Designing a nanobody against the CB076 protein

The target was the CB076 protein from Clupeocephala, or possibly one domain of it. The site was a surface of mostly helices and loops, rich in aspartate and glutamate, with a few hydrophobic and basic side chains among them.

Target sequence: MCDQAVLTVRLVRSFEHRNFKPVVYKDVNLDQTVDEFITFVKRDVSTRAGLPPPFKKYEYDTMKIIHQAHGAKTNELVMSLEDDEKLILRDDCRLTACGVANETELAFFKMADYEKFKANPQTEWW

Starting nanobody (VHH) sequence: EVQLVESGGGLVQAGGSLRLSCVASGIILGNGRNAWYRQPPGNERDWVATIYSRRTFYADSVKGRFTVSRDNAKNTLYLQMNSLEPEDTATYYCWDGLHDIWGQGTLVTVSS

Predicted structure:
């Protein structure tokens, strides 16, 4: 209910090159707003031991819920380019009200990078 | 009837400023992403700027020169364009993401 959620935040520096690293947060209060959580993560990441400097300096601004359908076979969870209106977190929304629950994985990225990637679908099926 | 109507386009000299407006009817802006796109003559439509709740996002080519905003009381999306360059010449389109509705566009021509 209060400070018991575990969330994984996937820091994304490049969609094209799949340049990302996960960070796990325990005891997350899901009653906080998205803006408060983004602020917290940005502060943590800027000083986090074990993260390479390029990940600490990147100007993440947007979170999106990452879903993997049950029964999907994938070696690595890939963020869907669909359902942005449902899955991109609204900054004044409470995490729980935005569909964030215990064990939710969130992508954290720059919106400008995401919009550029979507407009140029260079992610090819291989 | 649901529609988005852009206005404020026109001819402007390089270095000038222009403010575009997009008035919504039949829907209320601001419950999802609202954005501006542009289509330069003979080219594909490009993303310009997005407002989502109280946060704004910009394409690198317009960052620092353009400002997107929304007036909820007037149900209107704005794009303030400063320091205009000839490469900003395009038809500008308003978009509402929640309903996936586009305006018909307003032409901006920037002369050198």
């Amino acid at each position: 209910m209060c400070d018991q959620a575990v969330l994984t935040v996937r820091l994304v520096r490049s969609f094209e090159h799949r340049n990302f690293k996960p960070v796990v947060y325990k005891d997350v209060n899901l009653d906080q707003t998205v803006d408060e959580f983004i602020t917290f993560v940005k502060r943590d990441v800027s000083t986090r031991a074990g993260l390479p400097p390029p990940f600490k300096k990147y100007e993440y601004d947007t979170m999106k819920i990452i879903h993997q359908a049950h029964g999907a076979k994938t070696n690595e969870l890939v963020m869907s380019l669909e359902d942005d209106e449902k899955l991109i977190l609204r900054d004044d929304c409470r995490l729980t009200a935005c569909g964030v629950a215990n064990e939710t994985e969130l992508a954290f990225f720059k919106m400008a990078d995401y919009e550029k990637f979507k407009a140029n679908p260079q992610t090819e099926w291989w | 009837e649901v529609q988005l109507v852009e206005s404020g386009g026109g001819l402007v000299q390089a270095g000038g400023s222009l403010r575009l407006s997009c008035v919504a009817s039949g829907i209320i802006l601001g419950n999802g992403r609202n954005a501006w796109y542009r289509q330069p003559p003979g080219n594909e439509r490009d993303w310009v700027a997005t407002i989502y709740s109280r946060r704004t996002f910009y394409a690198d080519s317009v960052k620092g020169r353009f400002t997107v905003s929304r007036d909820n009381a007037k149900n209107t999306l704005y794009l303030q364009m400063n320091s205009l360059e000839p490469e900003d010449t395009a038809t500008y389109y308003c978009w509402d993401g929640l309903h996936d509705i586009w305006g018909q566009g307003t032409l901006v021509t920037v002369s050198s």

Residues are numbered sequentially along each chain, not by an antibody scheme. The site included target Asp61, Asp84 and Glu85, the loop from Ile88 to Asp92, and a helical stretch carrying Met111, Ala112 and Glu115. The starting binder faced it mainly with CDR1 and CDR2. All structures and binding outcomes here were computed, and none was measured. Each design was built on the best design so far, and only improvements were carried forward.

1. The complex with the binder bearing Arg33Gly was predicted to be far looser than with the starting design. In CDR1, Arg33 had formed salt bridges with target Asp84, Glu85 and Glu115. With glycine, the binder could not be placed reliably, probably because nothing was left to reach into that acidic cluster.

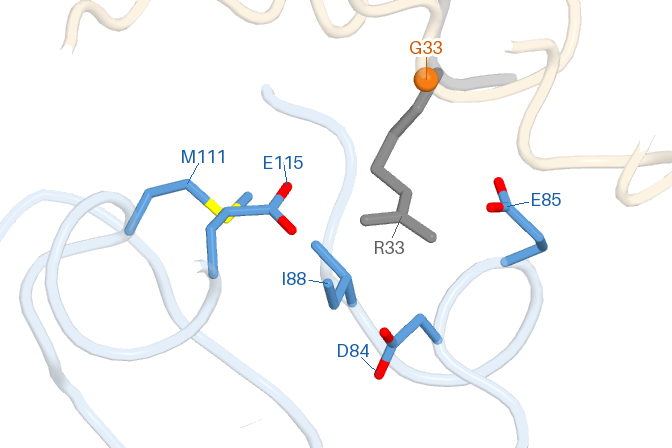
Binder change Arg33Gly, with the old side chain in gray, the new residue in orange and target Asp84, Glu85 and Glu115 among those in blue. In every panel, a dashed line is a polar contact in that particular model; the description keeps to bonds found in a majority of the models.

2. Introduced into CDR3, Gly97Tyr greatly impaired predicted binding. The glycine had only grazed target Glu85, and the tyrosine variant gave no trustworthy binding geometry. A bulky ring may not have fitted there, or the loop may have needed glycine's backbone freedom.

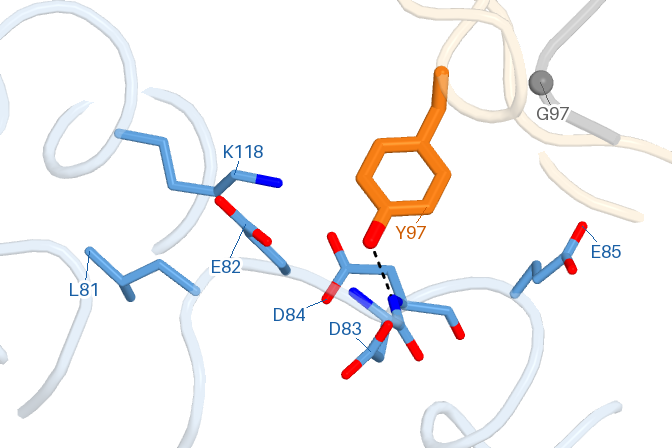
Binder change Gly97Tyr, with target Leu81 through Glu85 and Lys118.

3. Set against the starting design, the Arg33Thr variant was far inferior in computed binding. No dependable complex emerged. Threonine is polar but short and neutral, so it presumably could not replace arginine's salt bridges to the target's acids.

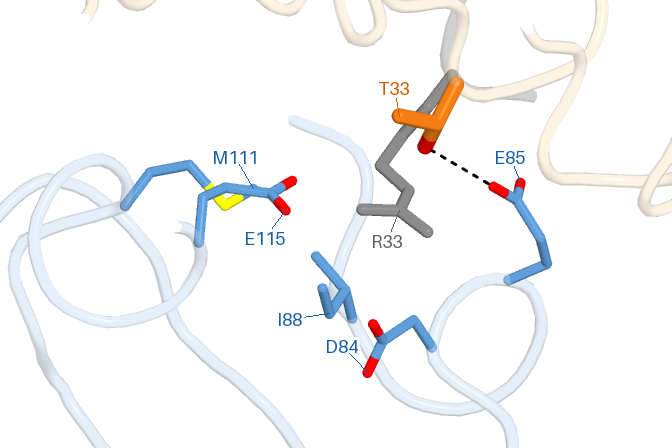
Binder change Arg33Thr, with target Asp84, Glu85, Ile88, Met111 and Glu115.

4. With Asn31Gly in CDR1, the complex was predicted to be tighter, and this became the best design so far. The asparagine had only brushed target Arg90, and glycine made no steady contact, but binder Thr50 gained a hydrogen bond to target Glu115. The benefit may have been indirect, with a more flexible loop letting the binder settle differently.

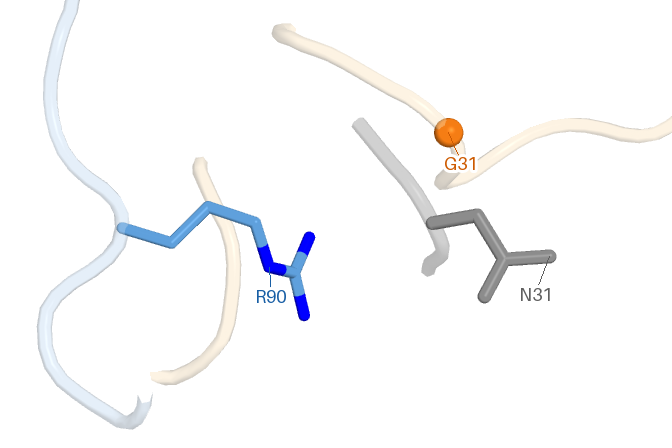
Binder change Asn31Gly, with target Arg90.

5. Adding Leu98Pro in CDR3 improved predicted binding, and it was carried forward with Asn31Gly. Both leucine and proline rested against target Glu85, so the contacts did not explain the gain. Proline restricts the backbone and may have steadied a useful loop shape.

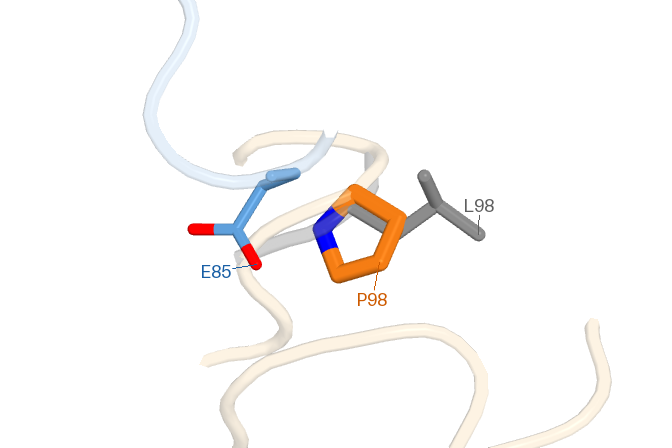
Binder change Leu98Pro, with target Glu85.

6. Compared with the best design so far, the Tyr52Gly variant was inferior in modelled binding. This CDR2 tyrosine had lain along target Ile88, Leu89 and Arg90 and hydrogen-bonded to the Ile88 backbone. Glycine kept none of that, binder Arg33 lost some packing, and binder Thr50 lost its hydrogen bond. New contacts, including a salt bridge from binder Arg54 to target Asp35, apparently did not make up for the ring.

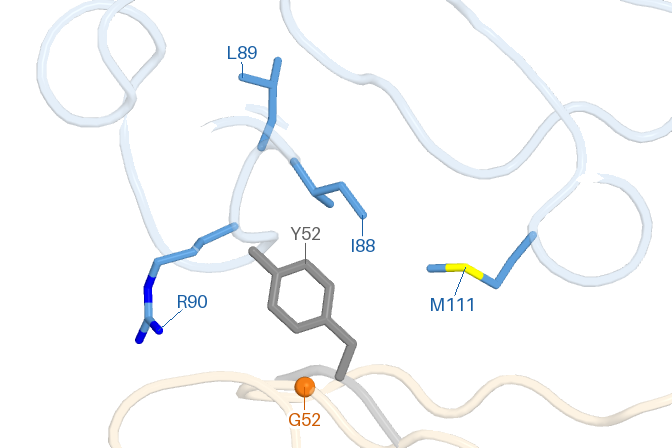
Binder change Tyr52Gly, with target Ile88, Leu89, Arg90 and Met111.

7. The binder bearing Trp95Tyr in CDR3 was expected to form a looser complex. Tryptophan had made only marginal contact with target Glu85, and tyrosine made no lasting one. However, binder Arg33 lost its packing against target Asp84, Glu85 and Ile88, suggesting that the larger ring had helped position it.

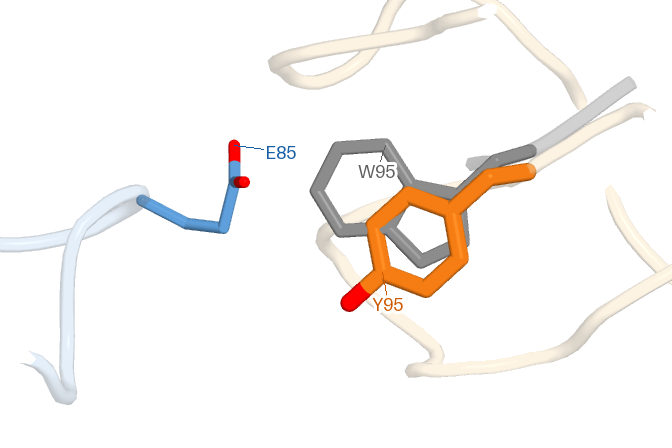
Binder change Trp95Tyr, with target Glu85.

8. Placed in CDR2, Arg54Leu impaired predicted binding. Arginine had only skimmed target Asp91, and leucine had no steady partner, so the contacts explained little. A hydrophobic side chain may have been a poor match for this acidic edge of the site.

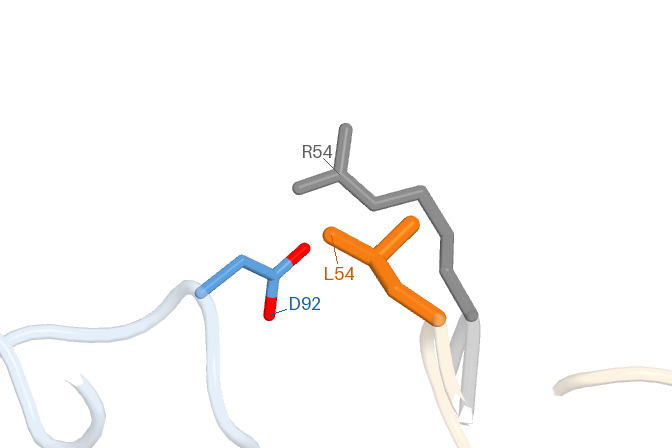
Binder change Arg54Leu, with target Asp92.

9. The Tyr52Ser variant was computed to bind far less well than the best design so far. Serine hydrogen-bonded to target Asp91 but gave up the ring's contacts with target Ile88, Leu89 and Arg90. Binder Arg33 and Thr50 lost the same contacts as with glycine, again pointing to a need for bulk here. Why serine fared worse than glycine was unclear.

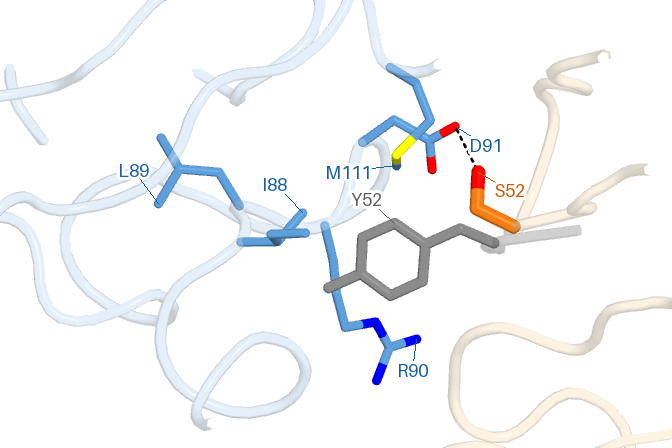
Binder change Tyr52Ser, with target Ile88 through Asp91 and Met111.

10. The complex carrying Arg55Leu was predicted to be looser. This CDR2 arginine had hydrogen-bonded to the backbone of target Asp61 and leaned on both Asp61 and Asp91. Leucine kept only the Asp91 contact, and binder Arg33 lost its packing against target Glu85. A long, positive hydrogen-bond donor probably suited these aspartates better than a hydrocarbon did.

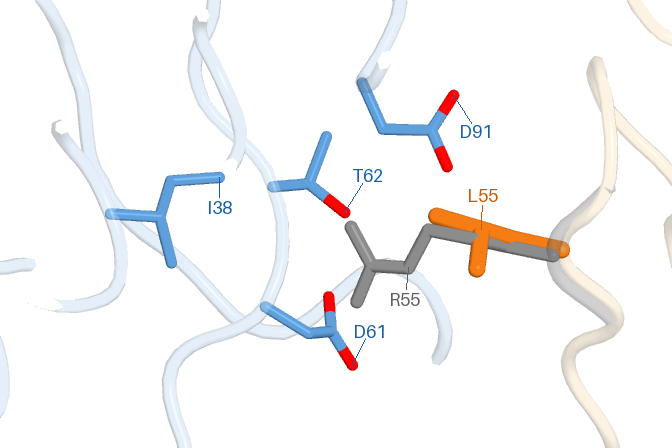
Binder change Arg55Leu, with target Ile38, Asp61, Thr62 and Asp91.

11. Introducing Arg33Phe severely impaired modelled binding. Like arginine, phenylalanine packed against target Asp84, Glu85, Ile88 and Met111 and kept the backbone hydrogen bond to Glu85. The salt bridges were gone, though, as was the bond from binder Thr50 to target Glu115. Filling the space without supplying the charge was apparently not enough.

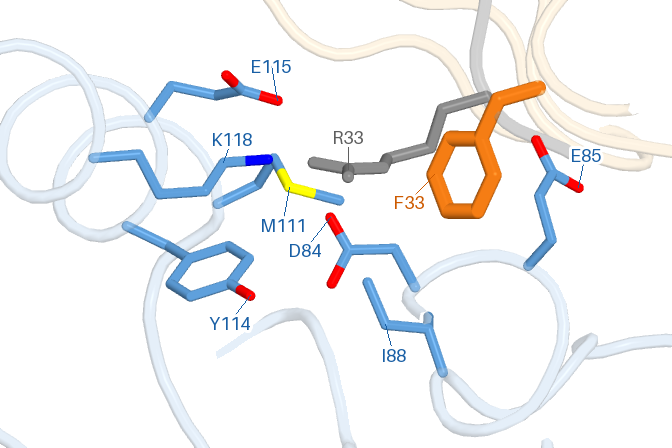
Binder change Arg33Phe, with target residues including Asp84, Glu85, Ile88, Met111 and Glu115.

12. Against the best design so far, the Phe57Ala variant was inferior in predicted binding. The CDR2 ring had covered target Asp61 and Met111, whereas alanine touched Met111 and Ala112. Binder Gly31 and Arg54 gained polar contacts, but binder Arg33 lost its packing against target Glu85. A methyl group was probably too small to replace the ring's broad surface.

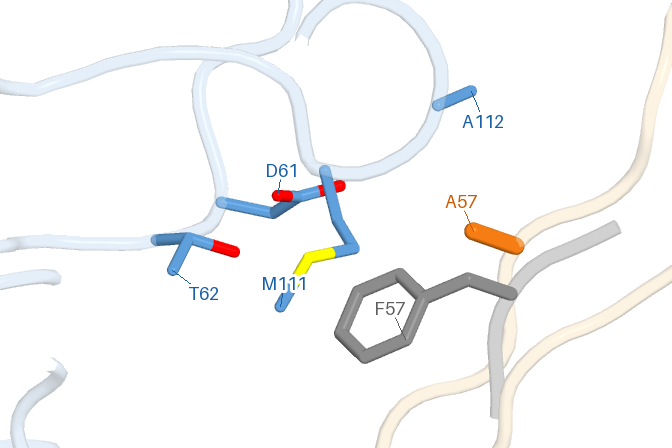
Binder change Phe57Ala, with target Asp61, Thr62, Met111 and Ala112.

13. With Tyr52Phe and Phe57Tyr together, the complex was predicted to be tighter, and both changes joined the best design so far. Binder Phe52 lost the hydrogen bond to target Ile88 but kept the loop packing and also reached target Met111. Binder Tyr57 still covered target Asp61 and Met111. Binder Arg55 gained a salt bridge to target Asp35 while losing its packing against target Asp91. Neither change was tried alone, so the credit could not be divided.

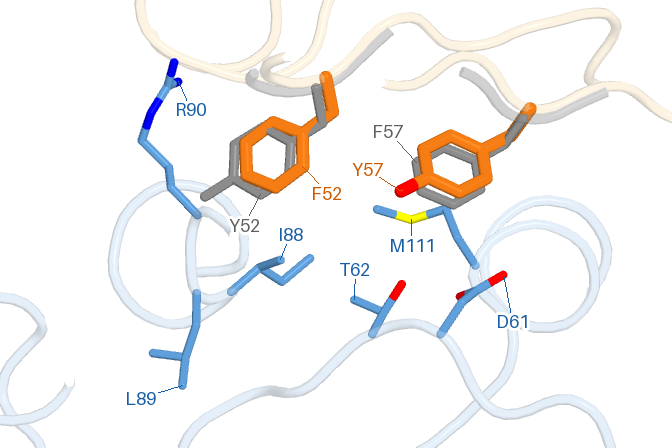
Binder changes Tyr52Phe and Phe57Tyr, with target Asp61, Thr62, Ile88 through Arg90 and Met111.

14. Introduced into this binder, Arg33Lys weakened predicted binding. Lysine kept the salt bridges to target Asp84 and Glu115 but lost the contacts with target Glu85 and Ile88, and binder Phe52 came away from target Leu89. Arginine's broad guanidinium group probably spanned the acidic cluster better than lysine's amine could.

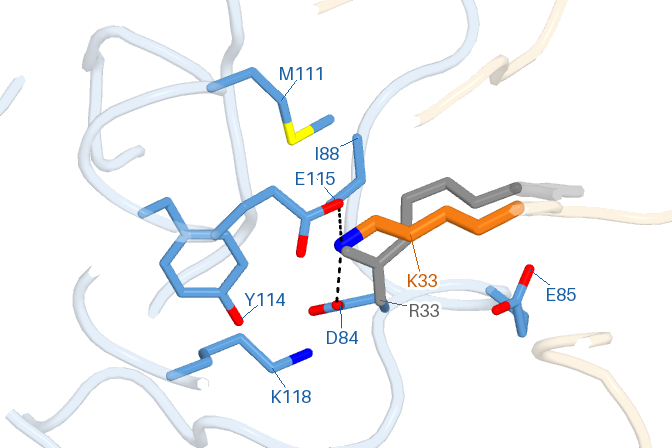
Binder change Arg33Lys, with target residues including Asp84, Glu85, Glu115 and Lys118.

15. The Tyr58Trp variant was indistinguishable from the best design so far in computed binding, and was not kept. Either ring at this CDR2 position only just reached target Ala112, so the extra bulk seemed to have nothing to engage.

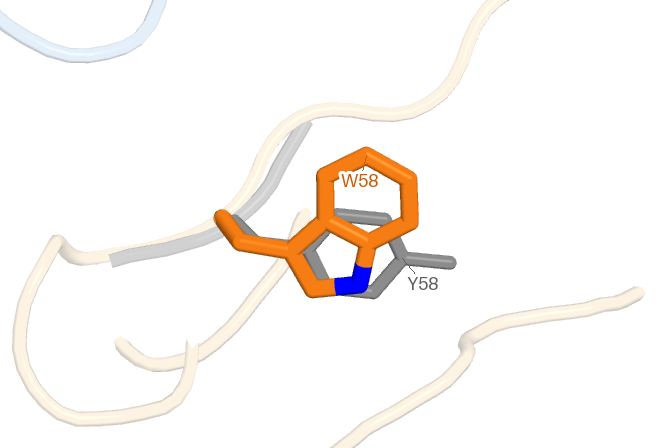
Binder change Tyr58Trp, with no target residue near enough to be drawn.

16. The complex with Gly31Glu was predicted to be about as tight as before, so glycine stayed. Both residues made only glancing contact with target Arg90, and glutamate formed no salt bridge with it. This tolerance cast doubt on glycine's flexibility as the whole reason for the earlier gain here.

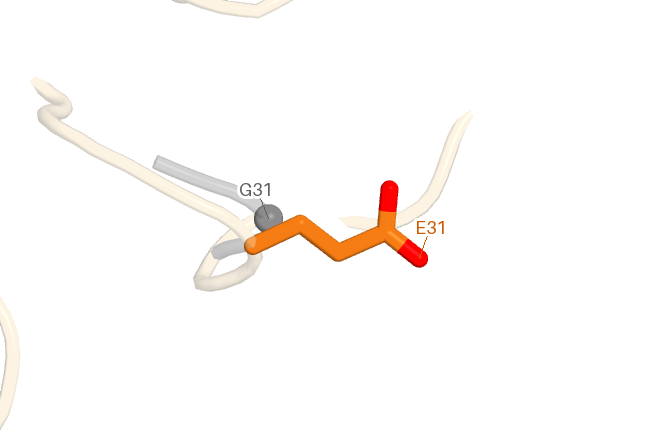
Binder change Gly31Glu, with no target residue close enough to appear.

17. Introducing Arg54Gln had no clear effect on predicted binding, and arginine was retained. In the best design so far, it formed a salt bridge with target Asp91, whereas glutamine had no stable contact. That bridge therefore seemed dispensable. Polarity may have mattered more than charge, although leucine had been tried in an earlier background.

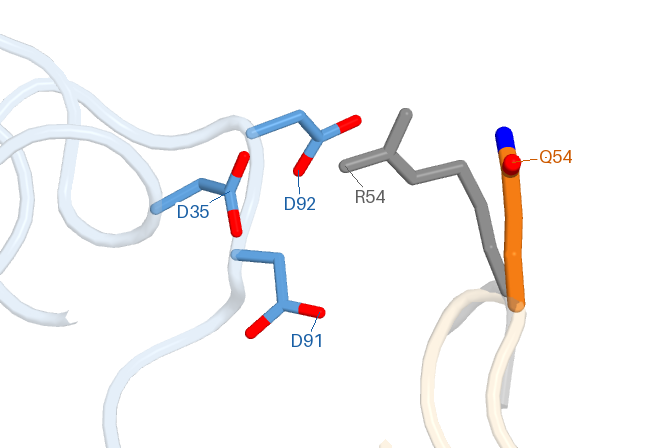
Binder change Arg54Gln, with target Asp35, Asp91 and Asp92.

18. Set against the best design so far, the Ser53Asn variant was about equal in modelled binding and was not carried forward. The CDR2 serine had hydrogen-bonded to target Asp91, and asparagine reached Asp92 as well. Such an extra bond can bring little when it merely replaces one to water.

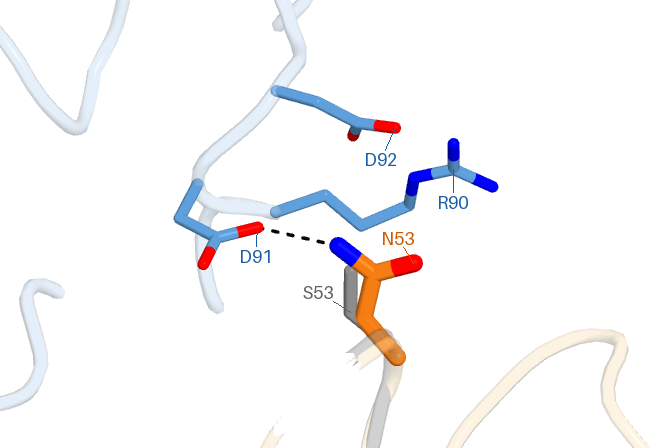
Binder change Ser53Asn, with target Arg90, Asp91 and Asp92.

19. The binder bearing Thr50Lys and Ser53Asp was predicted to form a far looser complex, and could not be positioned with confidence. In CDR2, Thr50 had hydrogen-bonded to target Glu115, and Ser53 to target Asp91. Lysine may have been too long for threonine's place, or aspartate may have been repelled by the target's acidic loop, but the effects were not separated.

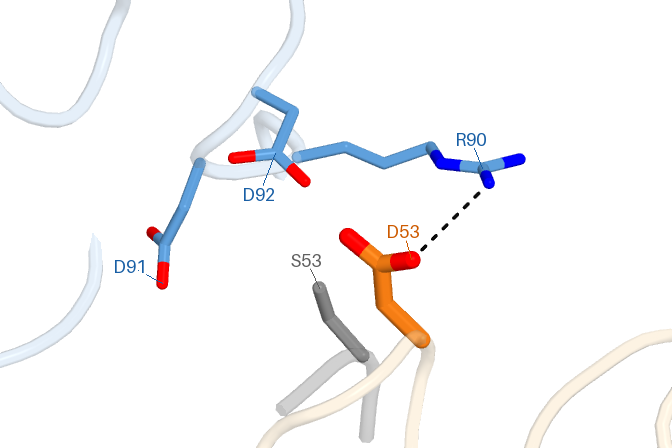
Binder change Ser53Asp, with target Arg90, Asp91 and Asp92.

The best design overall was design 13, carrying Asn31Gly, Tyr52Phe, Phe57Tyr and Leu98Pro. Its predicted binding was far better than the starting design's, and its interface was modelled with confidence.

Final sequence: EVQLVESGGGLVQAGGSLRLSCVASGIILGGGRNAWYRQPPGNERDWVATIFSRRTYYADSVKGRFTVSRDNAKNTLYLQMNSLEPEDTATYYCWDGPHDIWGQGTLVTVSS

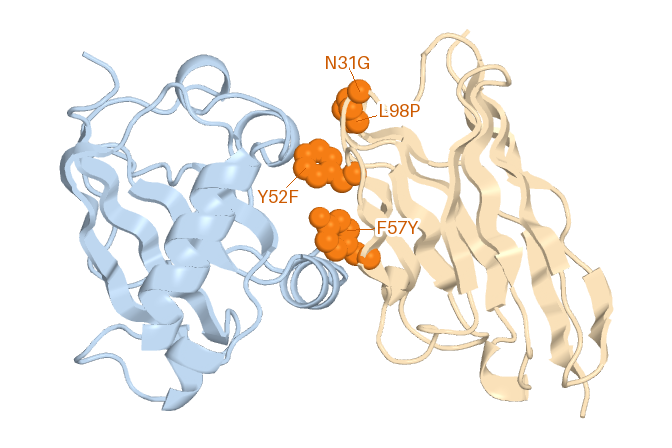
The whole final complex, with the target pale blue, the binder pale orange and the side chains that differ from the start as orange spheres.

Above all, the predictions favored arginine at binder position 33, bridging target Asp84, Glu85 and Glu115 despite the like charge of target Lys118 nearby. They also favored aromatic rings at binder position 52, against target Ile88 through Arg90, and at 57, against target Asp61 and Met111, with Phe52 and Tyr57 the best pairing tried. Arginine was preferred at binder position 55, where it ended up bridging target Asp35 and Asp91. Around this core, binder Trp47 lay against target Ala112 and Glu115, while small, neutral side chains at binder positions 50 and 53 supplied hydrogen bonds. In CDR3, the favored residues were Trp95, Gly97 and Pro98, perhaps for shape more than contact.

There was some freedom at binder positions 31 (glycine or glutamate), 53 (serine or asparagine), 54 (arginine or glutamine) and 58 (tyrosine or tryptophan). The predictions argued against replacing binder Arg33, even with lysine, removing the rings at 52 or 57, putting leucine at 54 or 55, adding a large ring at 97, or combining lysine at 50 with aspartate at 53.